Client: The target is the DUF1902 domain-containing protein from Candidatus Competibacteraceae, and the binder is an antibody Fv. Here are the starting sequences, each chain numbered straight through from its first residue.
Target: MTTLEIRAIWDDEAQVWYSVSDEVPGLCVEARTLDELIDIATALTPELLEANRMTPVDPVQLHITAERTTLAKAA
Starting design: VH: EVKLEESGGGLVQPGGSMKLSCVASGFTRPLENMNWVRQSPEKGLEWVAEIVKYGGGVGTHYAESVKGRFTISRDDSKSSVYLQMNNLRPEDTGIYYCTRAYRPFSNYWGQGTLVTVSA VL: DIVLTQSPASLAVSLGQRATISCRASESVTIGKFSLLNWFQQKPGQPPKLLIYSASNLASGVPARFSGSGSGTDFSLNIHPMEEDDIAMYFCQQITLVPLTFGGGTKLEIK

Modelled complex:
């Protein structure tokens, strides 16, 4: 099992989640919900790995971490 | 306000060289995937090159028509992407756009810079 | 390479009527549930402007008279009702695989 790391980051200005990955070259995806981001990242990663001749011999899984910073209400 | 601004186009003779620049400003996200796309009346819109940030380096991909002649590069300290074009041919004539896209829906284009390759 | 074939190359439509532009891909541009096909409008002297992303979703600020449909290899852009501001070139684009490719364009005019 080959595990690839992907970070999902909230863009507060654009109101979308976007991806960052050091391990999947060219994975630049965004979506309005985290579930949608996971879906498009999952769909595109095999294609991107193949295009860069990086397809592993083992099955691939994605480890996706999400981060969002928000302000707690001040008085 | 997000903006991509190309520069460096002009008139050049066949066989010549030219370097295009693209400066990005106003983006809140990392500029991880940048592209050059050119447009001519004869061929329409044509993707030219891609540069992606990857690990400690960059990945690059080129259209077959420019491979070996064009080199895409980036300087993140200047928020800039470059296209070095060597051994230019008349068919390389067109408006060159710097673009940034996140799949499926973010899509930013500069105003373009004209490259004319003519004897 | 994925070839995108647009039709027609030129289209004249009366004000208030429907304009339909077709884009056919040489192989599927749908990955999973995502049709990674975009539509652009381009007016003279301007860069292309995104109208539709993922086959059917309106880009920000685009009027509701624009709509897109299709999946797999066959896609359509609809403009209804046609307005003078819609006189432009229209291009489809696939973003599933490098090289990214574009349709040959459709010139839309008022009849």
């Amino acid at each position: 099992m080959t595990t690839l790391e992907i970070r999902a980051i909230w863009d507060d200005e654009a109101q979308v989640w976007y991806s960052v990955s050091d391990e999947v070259p060219g994975l630049c995806v965004e979506a309005r919900t985290l579930d949608e981001l996971i879906d498009i990242a999952t769909a595109l990663t095999p294609e991107l790995l193949e295009a860069n001749r990086m397809t592993p011999v083992d099955p691939v899984q994605l480890h996706i971490t999400a981060e969002r910073t928000t302000l707690a209400k001040a008085a | 306000e997000v903006k991509l601004e190309e520069s460096g186009g002009g008139l050049v003779q066949p066989g010549g060289s030219m370097k295009l620049s693209c400066v990005a400003s106003g983006f809140t996200r990392p500029l991880e995937n940048m592209n050059w796309v050119r447009q001519s009346p004869e061929k329409g819109l044509e993707w030219v090159a891609e540069i992606v940030k990857y690990g400690g380096g960059v990945g690059t991909h080129y259209a077959e028509s420019v491979k070996g002649r064009f080199t895409i590069s980036r300087d993140d300290s200047k928020s800039s992407v470059y296209l070095q074009m060597n051994n230019l041919r008349p068919e390389d004539t067109g408006i060159y756009y710097c673009t940034r896209a996140y799949r499926p829906f973010s899509n930013y284009w500069g105003q373009g810079t004209l490259v004319t390759v003519s004897a | 390479d994925i070839v995108l074939t647009q039709s027609p190359a030129s289209l004249a439509v009366s004000l208030g009527q429907r304009a339909t532009i077709s884009c056919r891909a040489s192989e599927s541009v749908t990955i999973g549930k995502f049709s990674l096909l975009n539509w652009f409008q381009q007016k003279p002297g301007q860069p292309p402007k995104l109208l539709i992303y993922s086959a059917s979703n309106l880009a920000s600020g685009v009027p509701a008279r624009f709509s897109g449909s299709g999946s797999g290899t066959d896609f359509s852009l609809n403009i209804h009702p046609m307005e003078e501001d819609d006189i432009a070139m229209y291009f489809c684009q696939q973003i599933t695989l490098v090289p990214l490719t574009f349709g040959g364009g459709t010139k839309l005019e008022i009849k």
How does this design sit on the target?

Consultant: VH does most of the work, along an exposed target strand around Cys28 to Ala31. In CDR-H3, Tyr102 lies against target Tyr18, Cys28, Val29 and Glu30, Phe105 covers Val16, Glu30 and Ala31, and the backbone of Arg103 hydrogen-bonds with the backbone of Cys28 and Glu30. In CDR-H1, Arg29 forms salt bridges with target Asp11 and Glu30. CDR-H2 reaches the loop near Pro25 and Gly26. VL covers the neighbouring helix, where its Lys33 pairs with target Asp39 and its Leu36 meets Leu44. Everything discussed here, structures and binding effects alike, is computed rather than measured, so whether any of these designs really binds is unknown.

Client: Start with CDR-H3. What does VH Tyr102→Leu do?

Consultant: Tyr102 spans target Tyr18, Cys28, Val29 and Glu30. With leucine there, the candidate is predicted to bind more weakly, so the starting design remains the best design so far. Leu102 keeps Cys28 and Glu30 but loses Tyr18 and Val29, and nearby Ser106 gives up its hydrogen bonds to Glu30. A likely reason is that leucine lacks the broad aromatic face that tyrosine lays across this strand.

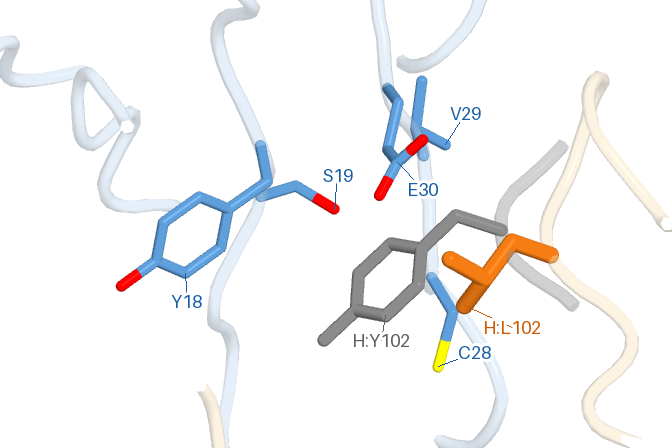
Close-up of VH Tyr102→Leu, with the old side chain in gray, the new one in orange and target residues Tyr18, Ser19, Cys28, Val29 and Glu30 in blue. Dashes in these pictures mark polar contacts in a single prediction; the text follows the consensus of the predictions, so the two can differ.

Client: What about VH Leu31→Arg, in CDR-H1?

Consultant: Leu31 has no steady contact with the target. The substitution leaves predicted binding essentially unchanged, and it is not carried forward. Arg31 finds no steady partner either. Nearby, the backbone of Gly55 gains a hydrogen bond to target Asp22 while Tyr54 loses Met54. The side chain probably matters little because it does not engage the target in either form.

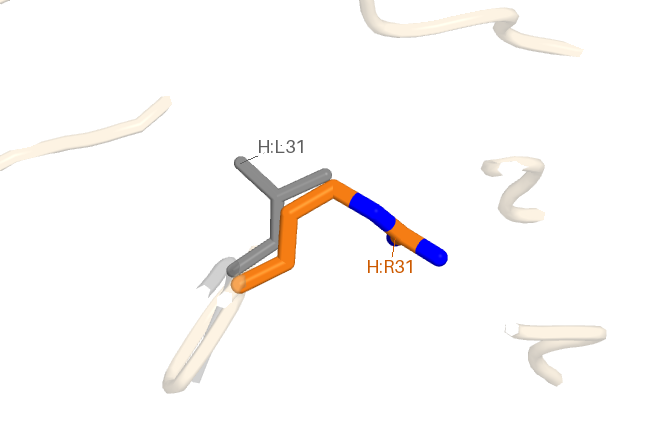
Close-up of VH Leu31→Arg, where no target residue is close enough to be drawn.

Client: Also in CDR-H1, VH Arg29→Glu?

Consultant: Arg29 makes salt bridges with target Asp11 and Glu30 and rests against Tyr18. With glutamate in its place, the modelled interface deteriorates badly, and Arg29 stays. The model gives no dependable placement for this candidate, so its contacts cannot be read. Charge offers a plausible explanation: the substitution puts a negative side chain where the target already presents two acids.

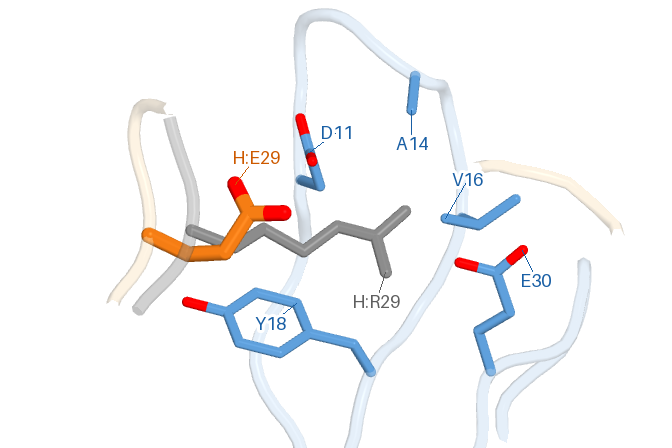
Close-up of VH Arg29→Glu, with the variant laid onto the earlier design's pose and target residues Asp11, Ala14, Val16, Tyr18 and Glu30 drawn.

Client: Moving to CDR-H2, VH Val52→Phe?

Consultant: Val52 is a small side chain resting on target Gly26. Here the modelled interface improves, and the design with Phe52 becomes the best design so far. Phe52 reaches Pro25 as well as Gly26. Alongside it, the Asn33 side chain gains a hydrogen bond to the backbone of Gly26, and VL Ile31 reaches Glu47. The larger aromatic surface probably covers the proline and glycine better than valine does.

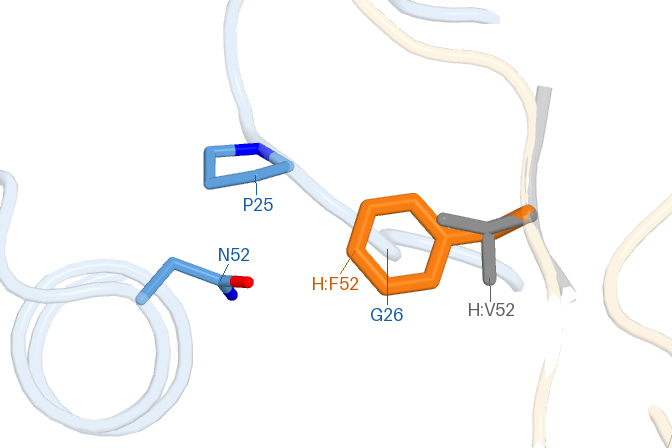
Close-up of VH Val52→Phe, with target residues Pro25, Gly26 and Asn52 drawn.

Client: On that design, VH Phe105→Arg?

Consultant: Phe105 sits in CDR-H3 against target Val16, Glu30 and Ala31. The candidate is predicted to bind far more weakly, and phenylalanine is kept. Arg105 does form a salt bridge with Asp11 and touches Ala14, but the whole binder settles in a different pose. It seems that one new charge pair does not make up for the hydrophobic contact that phenylalanine provides.

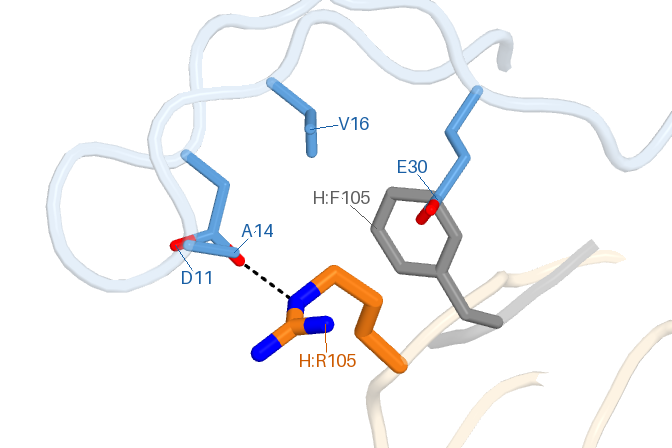
Close-up of VH Phe105→Arg, with the old binder laid onto the new pose and target residues Asp11, Ala14, Val16 and Glu30 drawn.

Client: Back at position 102, VH Tyr102→Trp?

Consultant: Tyr102 still covers target Tyr18, Cys28, Val29 and Glu30. Exchanging it for tryptophan makes no real difference to the prediction, and tyrosine stays. Trp102 holds on to Cys28, Val29 and Glu30 and lets go of Tyr18. Both residues are large and aromatic, which may be why one can stand in for the other.

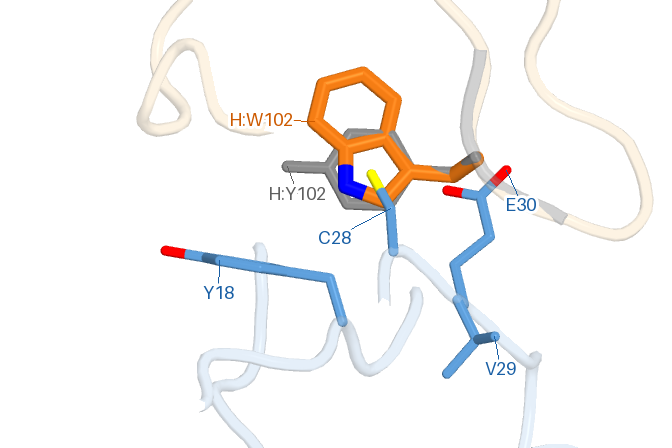
Close-up of VH Tyr102→Trp, with target residues Tyr18, Cys28, Val29 and Glu30 drawn.

Client: Two residues along, VH Pro104→Leu?

Consultant: Pro104 touches target Glu30 and Ile40. With leucine, the modelled interface deteriorates, and the substitution is dropped. Leu104 stays on Ile40 and swaps Glu30 for Ala31. Arg103 loses its backbone hydrogen bond with Glu30, and Asn33 no longer rests on Gly26. Leucine is hydrophobic too, so the loss may come from the more flexible backbone that replaces proline, though the contacts do not prove it.

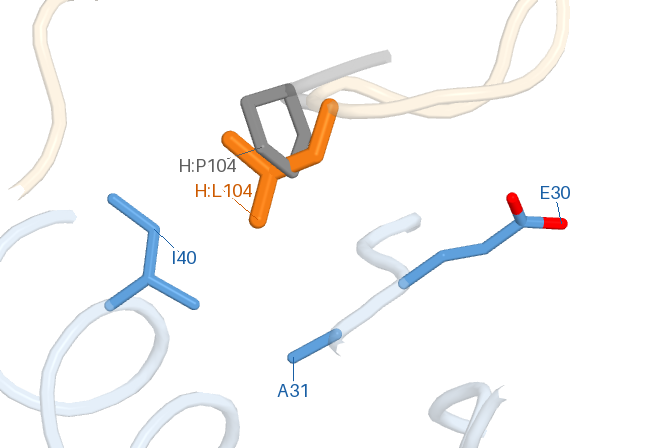
Close-up of VH Pro104→Leu, with target residues Glu30, Ala31 and Ile40 drawn.

Client: On the light chain, VL Leu36→Gly?

Consultant: Leu36, in CDR-L1, meets target Leu44 on the helix. Removing its side chain barely moves the prediction, and the best design so far keeps leucine. Gly36 has no steady contact, but VL Phe34 now reaches Leu44, while VL Tyr53 touches Arg32 and VL Val98 touches Ala51. On the VH side, Tyr102 loses Tyr18 and Tyr54 loses Glu23. The neighbouring hydrophobic contact from Phe34 may offset much of what leucine gave.

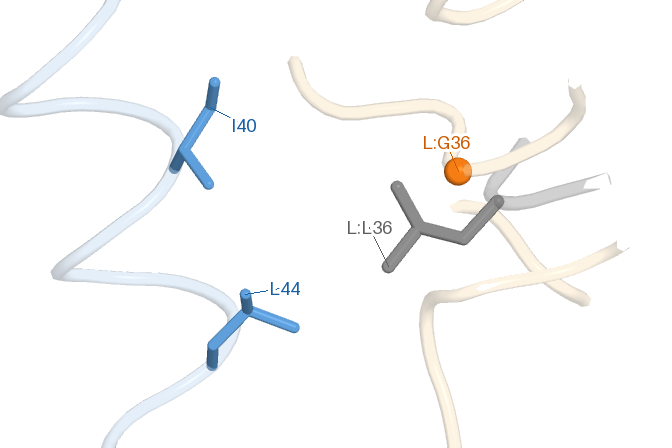
Close-up of VL Leu36→Gly, with target residues Ile40 and Leu44 drawn.

Client: Returning to CDR-H2, VH Phe52→Leu?

Consultant: Phe52 lies on target Pro25 and Gly26. The candidate is predicted to bind much more weakly, so Phe52 is retained. Leu52 still touches both residues, yet Asn33 loses its contact with Gly26, including the hydrogen bond to that backbone, and Tyr54 loses Glu23. Leucine is hydrophobic but not aromatic, which suggests that the flat ring matters here. Even so, the contacts alone do not account for so large a drop.

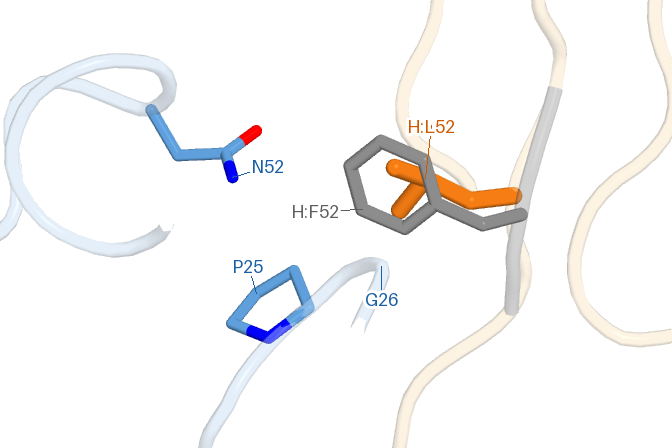
Close-up of VH Phe52→Leu, with target residues Pro25, Gly26 and Asn52 drawn.

Client: In CDR-H3, VH Arg103→Tyr?

Consultant: Arg103 bonds through its backbone to the backbone of target Cys28 and Glu30, while its side chain lies on Leu44. This substitution is predicted to make the design bind more tightly, and the version with both Phe52 and Tyr103 is now the best design so far. The backbone hydrogen bonds survive, and the side chain moves to Ile40. Phe105 gains Arg32 and a backbone hydrogen bond to Glu30, although Pro104 loses Ile40 and VL Leu97 loses Glu47. An uncharged aromatic side chain probably suits the helix's hydrophobic residues better than arginine does.

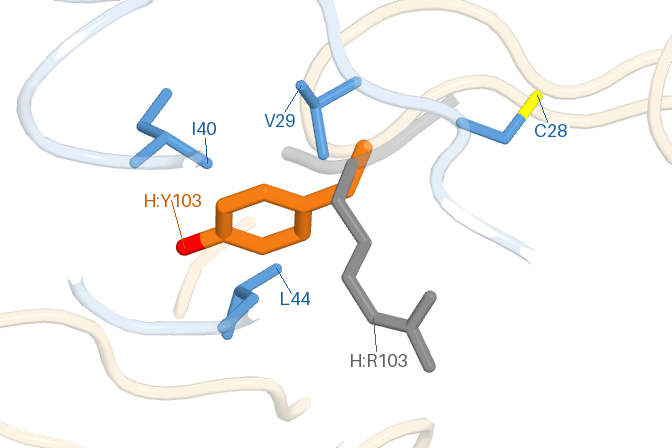
Close-up of VH Arg103→Tyr, with target residues Cys28, Val29, Ile40 and Leu44 drawn.

Client: With Phe52 and Tyr103 in place, what does VH Tyr102→Leu do?

Consultant: Tyr102 has the same neighbours as before: target Tyr18, Cys28, Val29 and Glu30. In this setting, leucine makes the modelled interface deteriorate sharply, and tyrosine remains. Leu102 again keeps only Cys28 and Glu30. Phe105 and Ser106 lose their backbone hydrogen bonds to Glu30, and VL Leu36 loses Leu44, while Tyr103 gains Leu44 and Pro104 gains Ile40. The lost aromatic surface is again the likeliest cause.

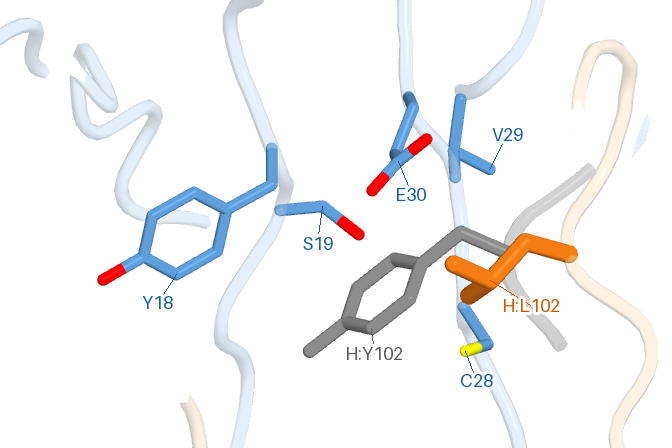
Close-up of VH Tyr102→Leu in the design carrying Phe52 and Tyr103, with target residues Tyr18, Ser19, Cys28, Val29 and Glu30 drawn.

Client: In CDR-L3, VL Val98→Gly?

Consultant: Val98 makes no steady contact with the target. Even so, the candidate is predicted to bind more weakly, and valine stays. Gly98 touches nothing either, and VL Leu97 regains Glu47. The losses fall on VH: Pro104 leaves Glu30, and Phe105 loses both Val16 and its backbone hydrogen bond to Glu30. Glycine may loosen the loop and disturb its surroundings, but the contacts do not show how.

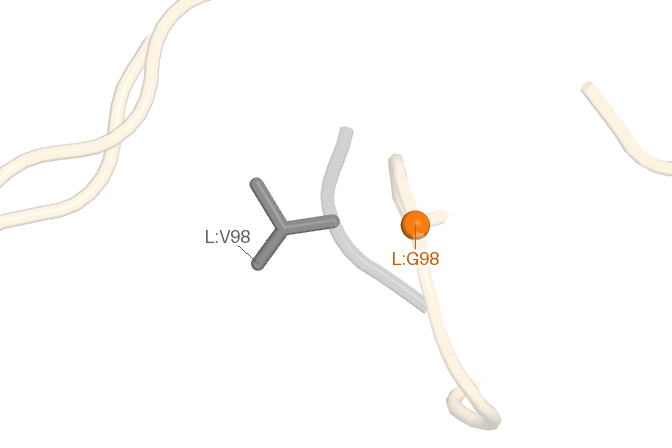
Close-up of VL Val98→Gly, where no target residue is close enough to be drawn.

Client: At position 52 once more, VH Phe52→Ile?

Consultant: Phe52 is still on target Pro25 and Gly26. With isoleucine, predicted binding falls steeply, and the substitution is rejected. Ile52 keeps Gly26 but loses Pro25. As with leucine, Asn33 gives up Gly26 and Tyr54 gives up Glu23. Valine, leucine and isoleucine all rank below phenylalanine here, which fits a preference for an aromatic ring.

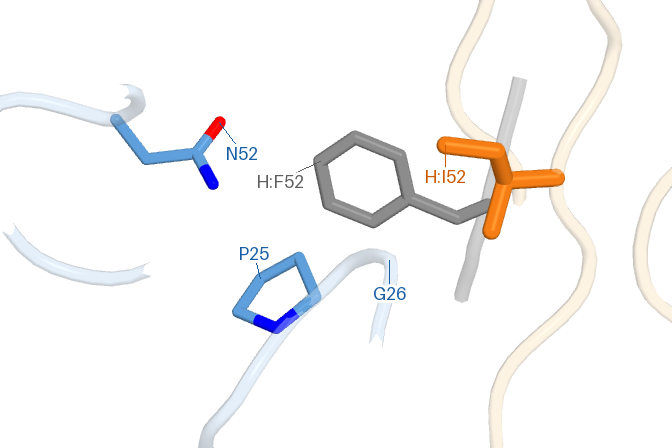
Close-up of VH Phe52→Ile, with target residues Pro25, Gly26 and Asn52 drawn.

Client: Next door, VH Lys53→Gln?

Consultant: Lys53 has no steady contact with the target. The swap to glutamine is predicted to be neutral, and lysine is kept. Gln53 does form a hydrogen bond to target Asp22. That bond may add little because it lies on a polar, probably water-exposed part of the surface.

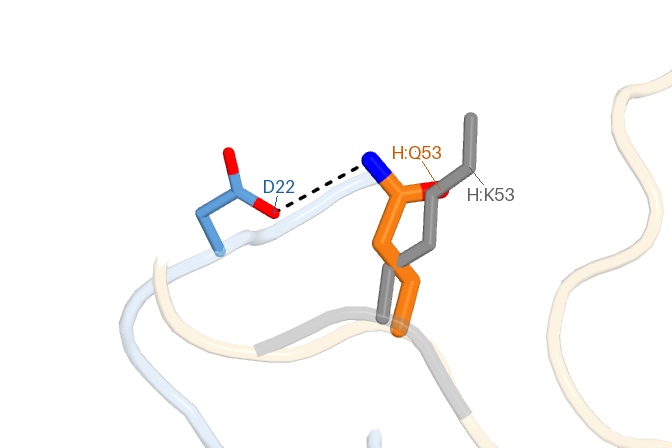
Close-up of VH Lys53→Gln, with target residue Asp22 drawn.

Client: And VL Ile31→Tyr, in CDR-L1?

Consultant: Ile31 rests on target Ala43 and Glu47. With tyrosine, the modelled interface deteriorates, and isoleucine stays. Tyr31 keeps Glu47 but loses Ala43. The bulkier, more polar side chain probably suits the small alanine less well.

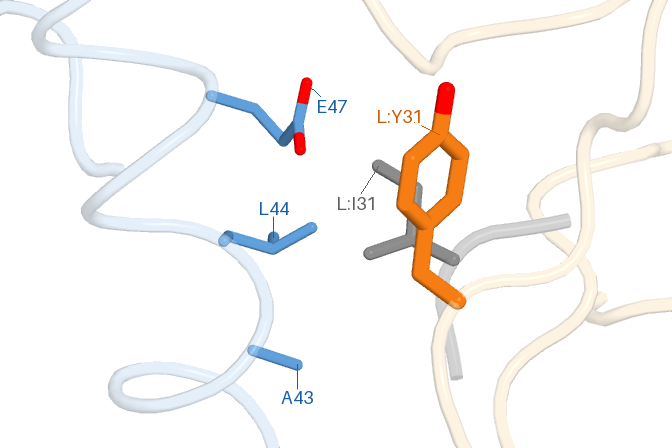
Close-up of VL Ile31→Tyr, with target residues Ala43, Leu44 and Glu47 drawn.

Client: Which design stands as the overall best, and how does it compare with the start?

Consultant: It is the one carrying VH Val52→Phe and Arg103→Tyr, and it is predicted to bind far more tightly than the starting design.
Final design: VH: EVKLEESGGGLVQPGGSMKLSCVASGFTRPLENMNWVRQSPEKGLEWVAEIFKYGGGVGTHYAESVKGRFTISRDDSKSSVYLQMNNLRPEDTGIYYCTRAYYPFSNYWGQGTLVTVSA VL: DIVLTQSPASLAVSLGQRATISCRASESVTIGKFSLLNWFQQKPGQPPKLLIYSASNLASGVPARFSGSGSGTDFSLNIHPMEEDDIAMYFCQQITLVPLTFGGGTKLEIK

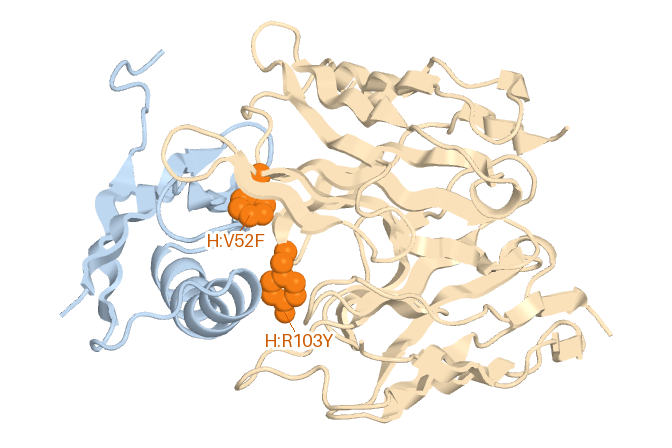
The whole final complex, with the target in pale blue, the binder in pale orange and the side chains that differ from the start as orange spheres.

Client: What, then, does this target want from a binder?

Consultant: The predictions favor a VH-led interface built on aromatic side chains. Position 102 needs a large aromatic: tyrosine and tryptophan are predicted to perform alike, while leucine is worse in both designs where it appears. Position 52 favors phenylalanine over valine, leucine and isoleucine, against Pro25 and Gly26. Tyrosine is preferred to arginine at 103, near Ile40, with the backbone bonds to Cys28 and Glu30 preserved. Position 105 wants to stay hydrophobic, since arginine there goes with a changed pose and a large predicted loss.

Charge matters at the acidic edge. Position 29 favors a positive side chain facing Asp11 and Glu30, and a negative one is best avoided. VL Lys33 pairs with Asp39 in the same spirit, though no substitution tests it.

Some positions call for restraint. Proline at VH 104 and isoleucine at VL 31 are each favored over the one alternative tried. VL Val98 is worth keeping despite its lack of contact, for reasons that remain unclear. VH 31, VH 53 and VL 36 tolerate the changes tried, so they look like places to adjust other properties, not sources of predicted affinity. A new hydrogen bond or salt bridge is not enough by itself: Gln53 gains one without benefit, and Arg105 gains one in a much weaker candidate.